# Side-chain changes in a minibinder against a bacterial deaminase-reductase domain

The target, a bacterial bifunctional deaminase-reductase C-terminal domain-containing protein, posed a problem of mixed chemistry. Its binding site consisted largely of loops, where acidic side chains and exposed backbone groups lay among methionines, valines and aromatic rings. A binder had to cover the nonpolar surface while compensating polar groups for the water they lost. All structures and binding outcomes described here came from computation, not from experiment.

Target sequence: MADTARQTAGGKVLWHFTMSLDGFVAGPNHEMDWMTGFSSRPGLIEEYVETTGAVLGGRTGWDNTVDDVRPYGGAWEGPLFILTHHPEDAKPADGVTFLSVDPAEAVRIGLDAAGGKNLEVFSPTIGAQLLELGLIDEIDLHIAPVLLGEGIRLYDNPGGKAIRLHRADVEDPTLALNVRYLPVR

Starting minibinder, 91 residues: GLRERLDEYRRIAREALENKEYEASYYDWVGFLVFVQTLRRRLKEALESGDLSEENRELIAIVKELLVESREVFAIFKRIMKERKREIKRK

A model of the two together, with the target as the first chain:
């Protein structure tokens, strides 16, 4: 019953992922087999599809994409920006712009393209850089009931300072998330 | 192995379509798409390796076969996602 309020088209920069309980967004070789056996509340994906105006991703994610599929498993259409040092090597695609600019400029370009809707950042590396620059408005996580044990972390900052977060959509923004899990046999 | 993983996605997709569990299948679909990416990556690596061993030839053959078979699973998931979209619009 407790869940987030509906997403809004607020011109926000969202750092948005489905993540394992233990902080991984993919297996060590970009595996996503763990993304089975659970669901989201009805209509959740559509909230993001309706409120997202542009997407910013990294070259590694782009190189791993199946040709026929765009963000949200193909349910979303719109401008997609891929940040890369070598745009000349990237395979072109309709609606995809390859940028060789710093992350802050990529955000400005993405927000312009988003037209008052949100810019979504689908890269751990770019997201971490933007977070350090103060350019992430909101971190949106769908926490899968899975422990992976290893993989690609959402946030990997060895030796760095802890970053404090407030929970959105709760009366006490410092409230810990309290959950119980039962191992599946 | 890769064969068992494709077989599991096939089973998931067929059951979801048969049971009309369209809304719950979004994450299964995303996982399947990444699995197809894994197959394509492994094929590319095997072809570019220069490895002429029987083991590598068998790997290439298996992955090519799985990619062909994955087209059926892809089509089932695409149908599921289309029906999911229709159900949401009816509300």
């Amino acid at each position: 019953m407790a869940d987030t309020a509906r997403q809004t088209a607020g011109g926000k920069v969202l750092w948005h992922f489905t993540m394992s309980l233990d902080g991984f967004v993919a297996g060590p070789n970009h595996e996503m087999d763990w993304m089975t056996g659970f669901s989201s509340r009805p209509g959740l994906i559509e909230e993001y599809v309706e409120t997202t105006g542009a997407v910013l991703g990294g070259r590694t994610g782009w190189d791993n994409t199946v040709d026929d599929v765009r963000p949200y498993g193909g349910a979303w259409e719109g401008p997609l920006f891929i940040l890369t040092h070598h745009p000349e090597d990237a395979k072109p695609a309709d609606g995809v712009t390859f940028l060789s600019v710093d992350p802050a400029e990529a955000v400005r370009i993405g927000l312009d393209a988003a037209g008052g809707k949100n810019l979504e950042v689908f890269s751990p590396t770019i997201g971490a850089q933007l977070l350090e620059l103060g350019l992430i408005d909101e971190i949106d996580l769908h926490i899968a009931p899975v422990l992976l044990g290893e993989g690609i972390r959402l946030y990997d900052n060895p030796g760095g300072k802890a970053i404090r977060l407030h929970r959105a959509d709760v009366e006490d923004p410092t409230l810990a998330l309290n959950v119980r899990y039962l191992p599946v046999r | 192995g890769l064969r068992e993983r494709l077989d599991e996605y096939r089973r998931i997709a067929r059951e979801a379509l048969e049971n009309k569990e369209y809304e719950a299948s979004y994450y299964d679909w995303v996982g399947f798409l990444v699995f197809v990416q894994t197959l394509r990556r492994r094929l590319k690596e095997a072809l570019e390796s220069g490895d002429l061993s029987e083991e590598n030839r068998e790997l290439i053959a298996i992955v090519k076969e799985l990619l062909v078979e994955s087209r059926e699973v892809f089509a089932i998931f695409k149908r599921i996602m289309k029906e999911r979209k229709r159900e949401i619009k009816r509300k």

The starting binder laid helix 2 across the site, with helices 1 and 3 adding contacts. Each design was made from, and compared with, the best design up to that point, called the template. Residues belong to the binder unless identified as the target's.

## Design 1: alanine 24 to isoleucine, leucine 33 to phenylalanine and glutamine 37 to aspartate

In the predictions, this triple variant looked like a worse binder than the template. Leu33 had rested on target Val69, Gln37 had hydrogen-bonded to the backbone of target Asn64, and Ala24 had made no steady contact. The variant could not be placed reliably. Aspartate lacks the amide hydrogens of glutamine, which may have mattered, but no single change could be blamed.

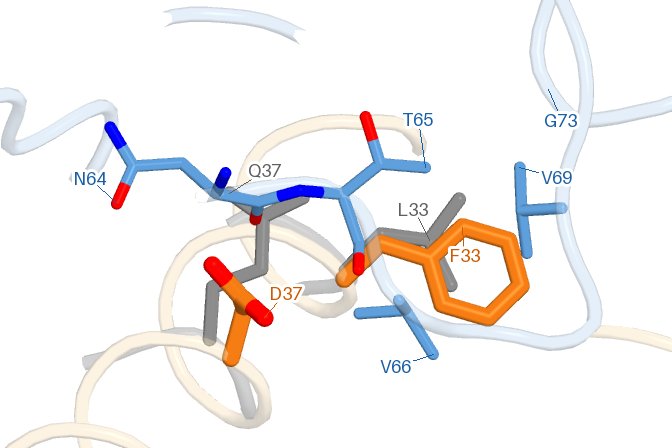
Glutamine 37 to aspartate and leucine 33 to phenylalanine, overlaid on the template's pose, with old side chains in gray, new ones in orange and target residues, including Asn64, Val66 and Val69, in blue. Only one of the repeated predictions is pictured each time, with dashes for its possible hydrogen bonds; the text counts only contacts that most of the models share.

## Design 2: tyrosine 26 to valine

As a variant of the template, tyrosine 26 to valine was predicted to be a weaker binder. The ring had lain against target Ile45 and Tyr72, and no dependable binding mode emerged without it. Valine is short and branches next to the backbone, so it probably could not span those residues.

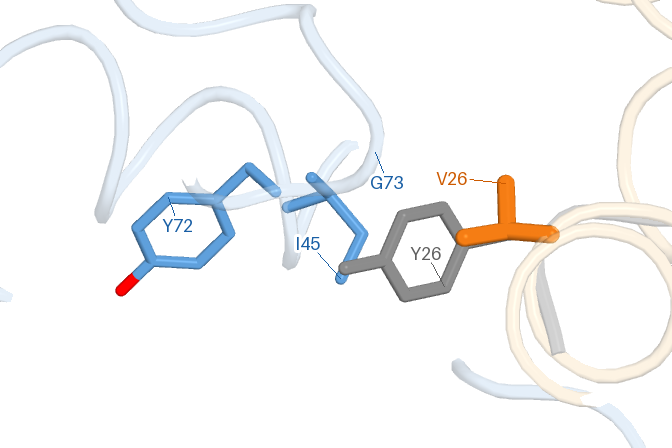
Tyrosine 26 to valine, overlaid on the template's pose beside target Ile45, Tyr72 and Gly73.

## Design 3: isoleucine 88 to histidine

Against the target, the modelled isoleucine 88 to histidine variant performed worse than the template. Ile88, on helix 3, had leaned on target Glu46, and the variant's placement was uncertain. An aliphatic side chain may suit the methylene groups of that glutamate better than a polar ring does.

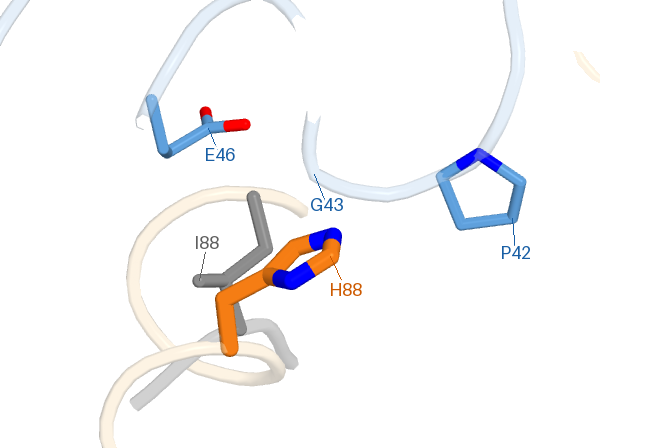
Isoleucine 88 to histidine, overlaid on the template's pose near target Pro42, Gly43 and Glu46.

## Design 4: tyrosine 27 to isoleucine

The calculations marked tyrosine 27 to isoleucine as probably a worse binder. Tyr27 had nestled among target Thr18, Met35, Phe38 and Ser40. No reliable complex was obtained for the variant, but isoleucine presumably lacked the reach and flat face to cover that patch.

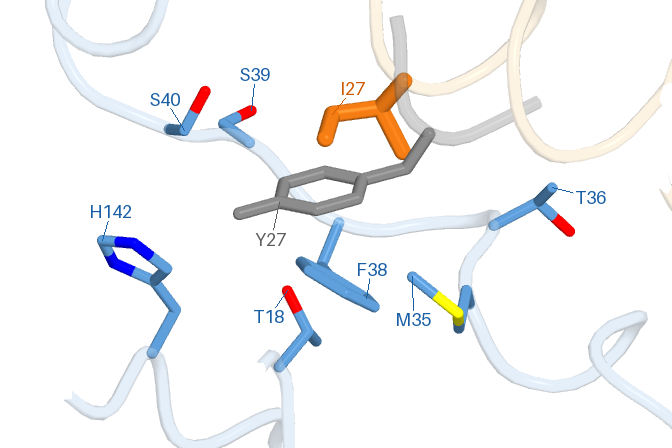
Tyrosine 27 to isoleucine among target Thr18, Met35, Phe38 and Ser40.

## Design 5: arginine 40 to valine

The arginine 40 to valine variant looked like a worse binder in the models. Arg40 had only grazed target Val66 and Asp67, and the variant's orientation was unresolved, so the contacts did not explain the result. Loss of a positive charge near an acidic surface was one possible cause.

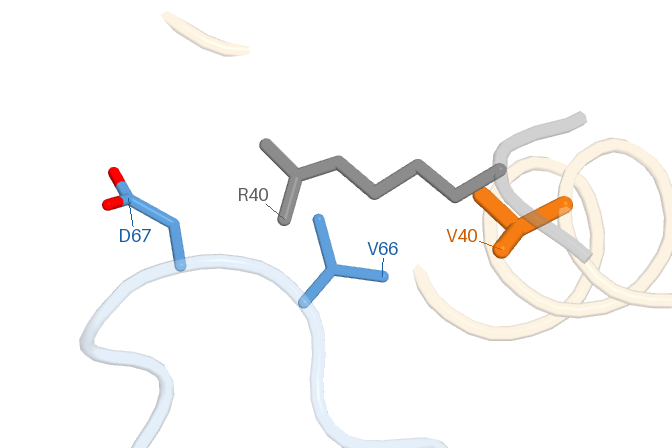
Arginine 40 to valine beside target Val66 and Asp67.

## Design 6: tyrosine 26 to glutamate, leucine 33 to methionine and valine 34 to glutamate

This combination was predicted to bind more weakly than the template. Tyr26 had contacted target Ile45 and Tyr72, Leu33 had met target Val69, and Val34 had sat against target Glu31 and Met32. The new contacts could not be assigned. Added carboxylates plausibly suited neither the nonpolar patches nor the acidic surroundings, although the changes were not separated.

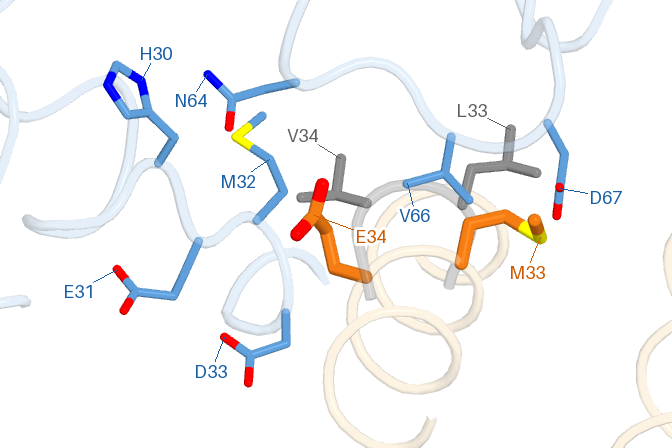
Valine 34 to glutamate and leucine 33 to methionine near target Glu31, Met32 and Val66.

## Design 7: glutamine 37 to asparagine

Against the target, the glutamine 37 to asparagine variant was computed to perform better than the template. Gln37 had hydrogen-bonded to the backbone of target Asn64. Asn37 kept that bond, added another to the backbone of target Val66, and fitted against target Thr65 and Val66. Removing a methylene group apparently brought the amide into better register with the loop. This design became the template.

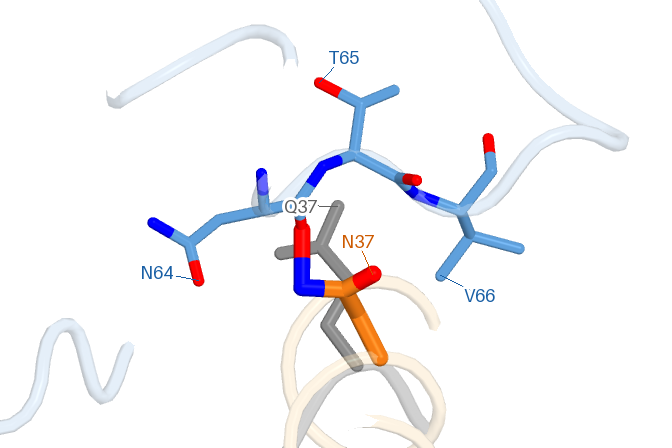
Glutamine 37 to asparagine beside target Asn64, Thr65 and Val66.

## Design 8: alanine 24 to histidine

The predictions classed alanine 24 to histidine as probably a better binder. Ala24 had scarcely reached target Phe38 and Ser39, whereas His24 lay against both and against target Gly37. The imidazole probably filled space left vacant by the methyl group. Elsewhere, Glu23, Arg40 and Arg41 gained contact with target Ser39, Asp67 and Asn64, respectively, while Asn37 lost its packing against target Val66. His24 was carried forward with Asn37.

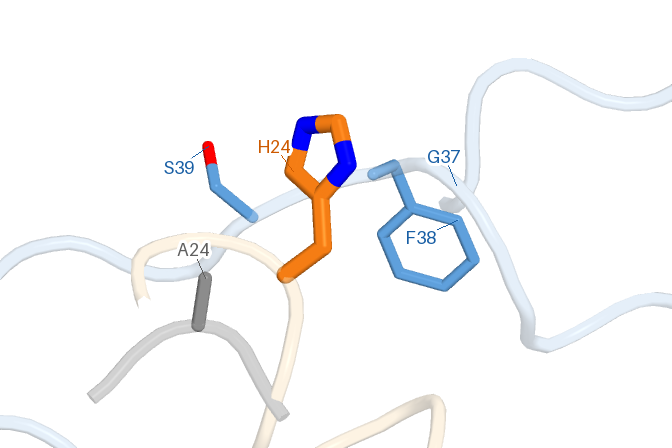
Alanine 24 to histidine beside target Gly37, Phe38 and Ser39.

## Design 9: arginine 5 to lysine, tyrosine 27 to methionine and asparagine 37 to serine

When modelled, this variant looked like a far worse binder than the template. The changes affected the Arg5 salt bridge to target Asp33, the Tyr27 contacts around target Met35 and Phe38, and the Asn37 bonds to the target backbone. No trustworthy pose remained. Disturbing several anchors at once could account for the large decline, though their individual shares were unknown.

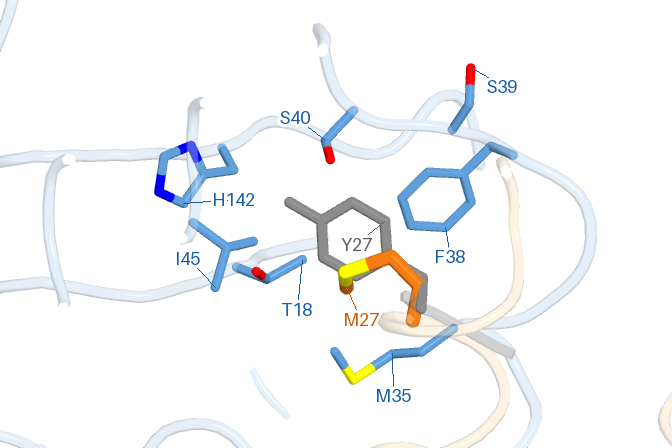
Tyrosine 27 to methionine among target Thr18, Met35, Phe38 and Ser40.

## Design 10: tyrosine 26 to valine

On the template carrying His24 and Asn37, tyrosine 26 to valine gave a much weaker predicted binder. Val26 still touched target Tyr72 but no longer reached target Ile45, and neighbouring Tyr27 lost target Ser39 and Ser40. Contacts gained by Trp29, Leu33 and Val34 did not compensate. This supported the inference that valine was too short to span the patch.

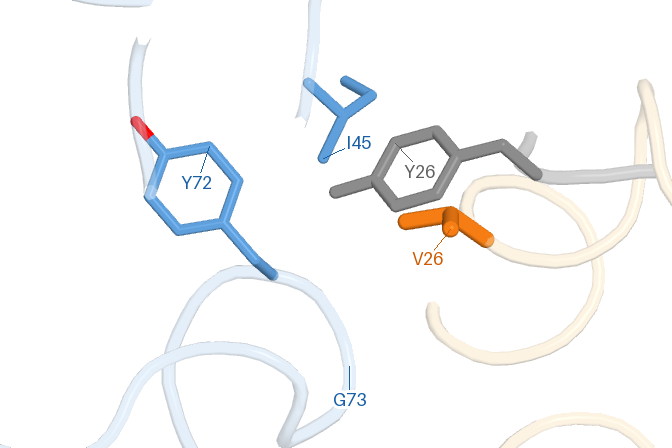
Tyrosine 26 to valine beside target Ile45, Tyr72 and Gly73.

## Design 11: arginine 84 to phenylalanine

The arginine 84 to phenylalanine variant performed worse than the template in the calculations. A salt bridge to target Glu46 gave way to ring packing against target Ile45, Glu46 and Ala75. The binder shifted: Glu23 gained hydrogen bonds to the backbone of target Gly43 and Leu44, while Tyr9 lost packing against target Asp33 and Thr36, and Ile12 against the latter. In this background, the losses appeared to outweigh the gains.

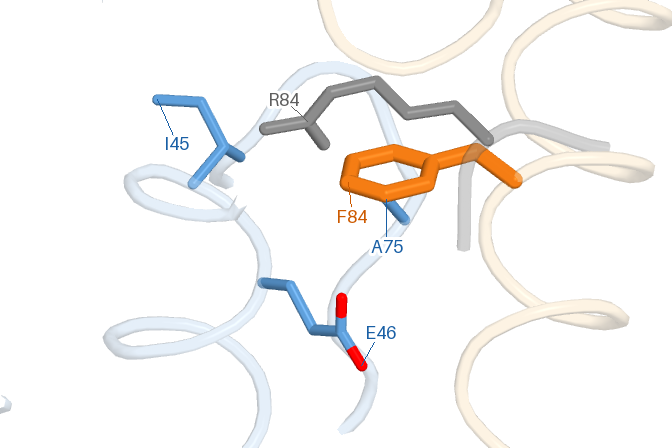
Arginine 84 to phenylalanine near target Ile45, Glu46 and Ala75, with the old binder overlaid on the new pose.

## Design 12: tyrosine 27 to serine

The models marked tyrosine 27 to serine as probably a far worse binder. Ser27 stayed in contact with target Met35 and Phe38 and hydrogen-bonded to their backbone, but gave up target Thr18, Ser39 and Ser40. The Arg40 salt bridge also moved from target Asp67 to target Asp68. New hydrogen bonds seemed a poor substitute for the broad coverage of the ring.

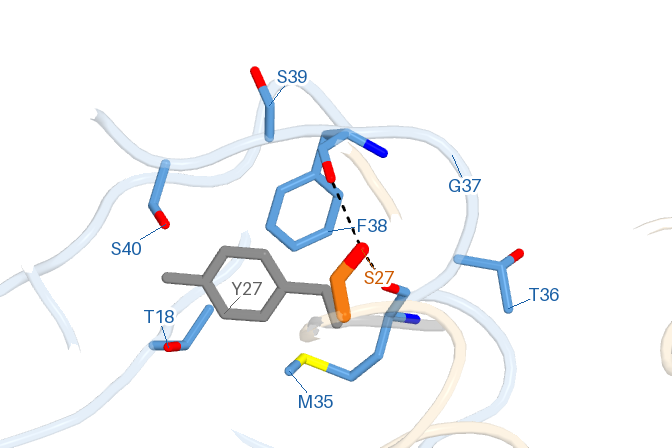
Tyrosine 27 to serine among target Thr18, Met35, Phe38, Ser39 and Ser40.

## Design 13: tryptophan 29 to phenylalanine, valine 34 to serine and arginine 84 to phenylalanine

In the predictions, this triple variant looked like a far better binder than the template. Trp29 had hydrogen-bonded to the backbone of target Gly73, whereas Phe29 packed against target Val69 and Gly73. Ser34 retained the contact of Val34 with target Met32 and added a hydrogen bond to its backbone. Phe84 again exchanged the salt bridge for contact with target Ile45, Glu46 and Ala75.

The binder shifted here too, with Glu23 gaining bonds to the target backbone and helix 1 losing contacts. Because design 11 showed a similar trade, that alone did not explain the gain. Phe84 had been unfavorable by itself, so one or both accompanying changes evidently mattered, perhaps in cooperation with it. All three were carried forward.

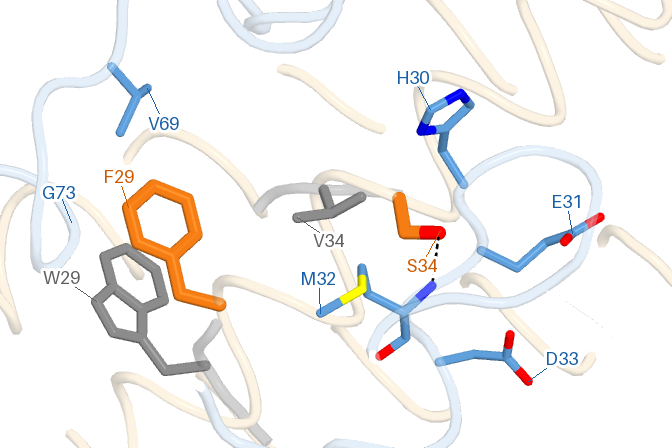
Valine 34 to serine and tryptophan 29 to phenylalanine near target Met32, Val69 and Gly73.

## Design 14: arginine 40 to asparagine, phenylalanine 84 to tyrosine and isoleucine 88 to valine

As a variant of the template, this design was expected to bind far more weakly. Asn40 made no steady contact where Arg40 had paired with target Asp67. Val88 kept target Glu46 but lost target Val49 and Glu50, and Arg41 no longer packed against target Asn29. Tyr84 preserved the ring contacts and added a bond to the backbone of target Glu46. The shortened side chains at 40 and 88 were thus the likelier causes, although neither change was isolated.

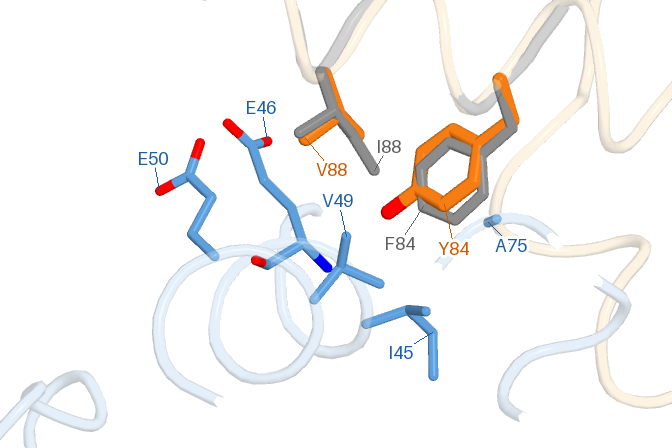
Phenylalanine 84 to tyrosine and isoleucine 88 to valine near target Ile45, Glu46, Val49, Glu50 and Ala75.

## Design 15: methionine 81 to phenylalanine

Against the target, the modelled methionine 81 to phenylalanine variant performed on par with the template. Both side chains rested on target Gly73, so the ring found no additional partner. Gains elsewhere, such as a Ser34 bond to the backbone of target Asp33, were apparently offset by losses, such as the Tyr27 contact with target Ile45. Met81 was retained.

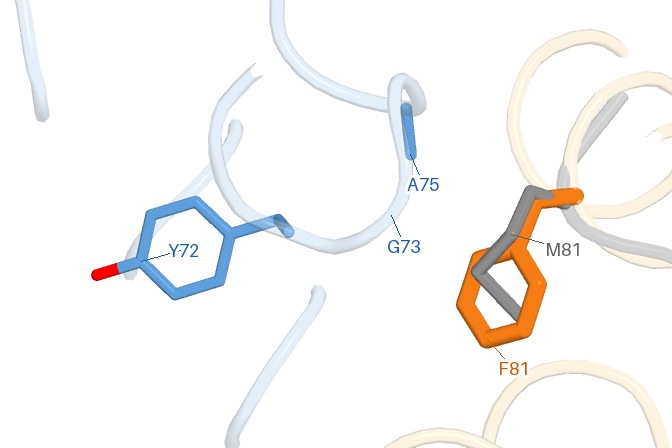
Methionine 81 to phenylalanine beside target Tyr72, Gly73 and Ala75.

## Design 16: tyrosine 26 to leucine

The calculations classed tyrosine 26 to leucine as probably a neutral change. Leu26 lost contact with target Gly73 but, unlike valine, reached both target Ile45 and Tyr72. The position therefore seemed to require nonpolar reach more than an aromatic ring or hydroxyl group. The template kept Tyr26.

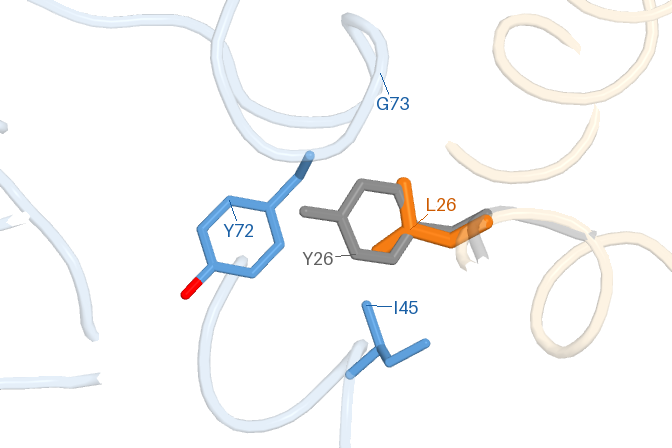
Tyrosine 26 to leucine beside target Ile45, Tyr72 and Gly73.

## Design 17: tyrosine 26 to glutamate, threonine 38 to serine and phenylalanine 84 to alanine

This variant looked like a far worse binder in the models. Glu26 still reached target Ile45 and Tyr72, but brought a charge to a largely nonpolar patch. Ser38 lost the glancing contact of Thr38 with target Glu31, and Ala84 kept none of the ring's contacts. Glu23 also lost its bonds to the backbone of target Gly43 and Leu44. Charge burial and lost packing probably both contributed, but could not be separated.

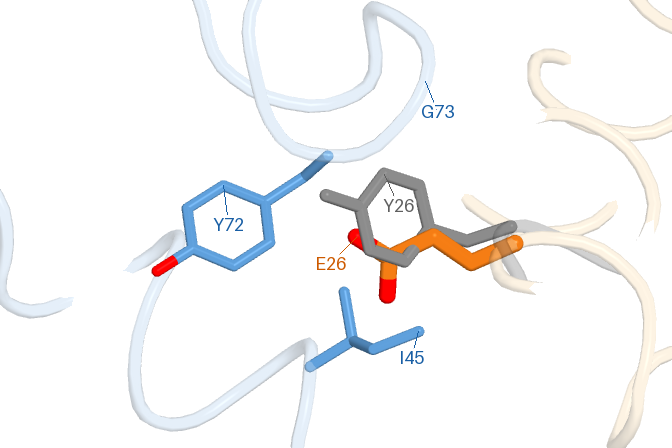
Tyrosine 26 to glutamate beside target Ile45, Tyr72 and Gly73.

## The final design and the preferences of the site

Design 13 was the best overall and was predicted, with a confidently modelled interface, to bind far better than the start. It carried alanine 24 to histidine, tryptophan 29 to phenylalanine, valine 34 to serine, glutamine 37 to asparagine and arginine 84 to phenylalanine.

Final sequence: GLRERLDEYRRIAREALENKEYEHSYYDFVGFLSFVNTLRRRLKEALESGDLSEENRELIAIVKELLVESREVFAIFKRIMKEFKREIKRK

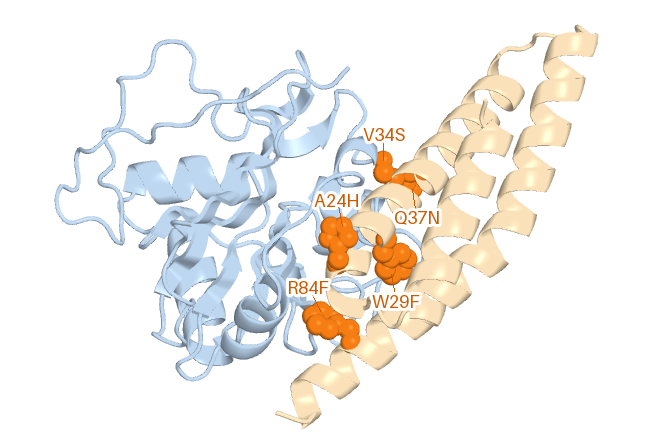
The final complex, with the target in pale blue, the binder in pale orange and side chains differing from the start as orange spheres.

The predictions favored an interface centred on helix 2. Position 27 was best served by tyrosine, lying across target Met35, Phe38 and Ser40, and position 26 by tyrosine or leucine, long enough to span target Ile45 and Tyr72. Val30, Leu33 and Val36 extended the nonpolar face. Along the target's loops, histidine was preferred to alanine at 24 and the shorter amide of asparagine to glutamine at 37, while Glu23 bonded to the backbone from target Gly43 to Glu46.

Phe29, Ser34 and Phe84 were supported only as a set. On helix 3, the models also favored isoleucine at 88, against target Glu46, Val49 and Glu50. Basic residues complemented the acidic surroundings, with Arg40, Arg41, Lys85 and Lys91 pairing with target Asp67, Glu31, Glu77 and Glu46, respectively.

The predictions disfavored removing the ring at 27, valine at 26 or 40, histidine at 88, and Phe84 without its accompanying changes. On the less direct evidence of combined changes, they also argued against placing carboxylates at 26, 34 or 37.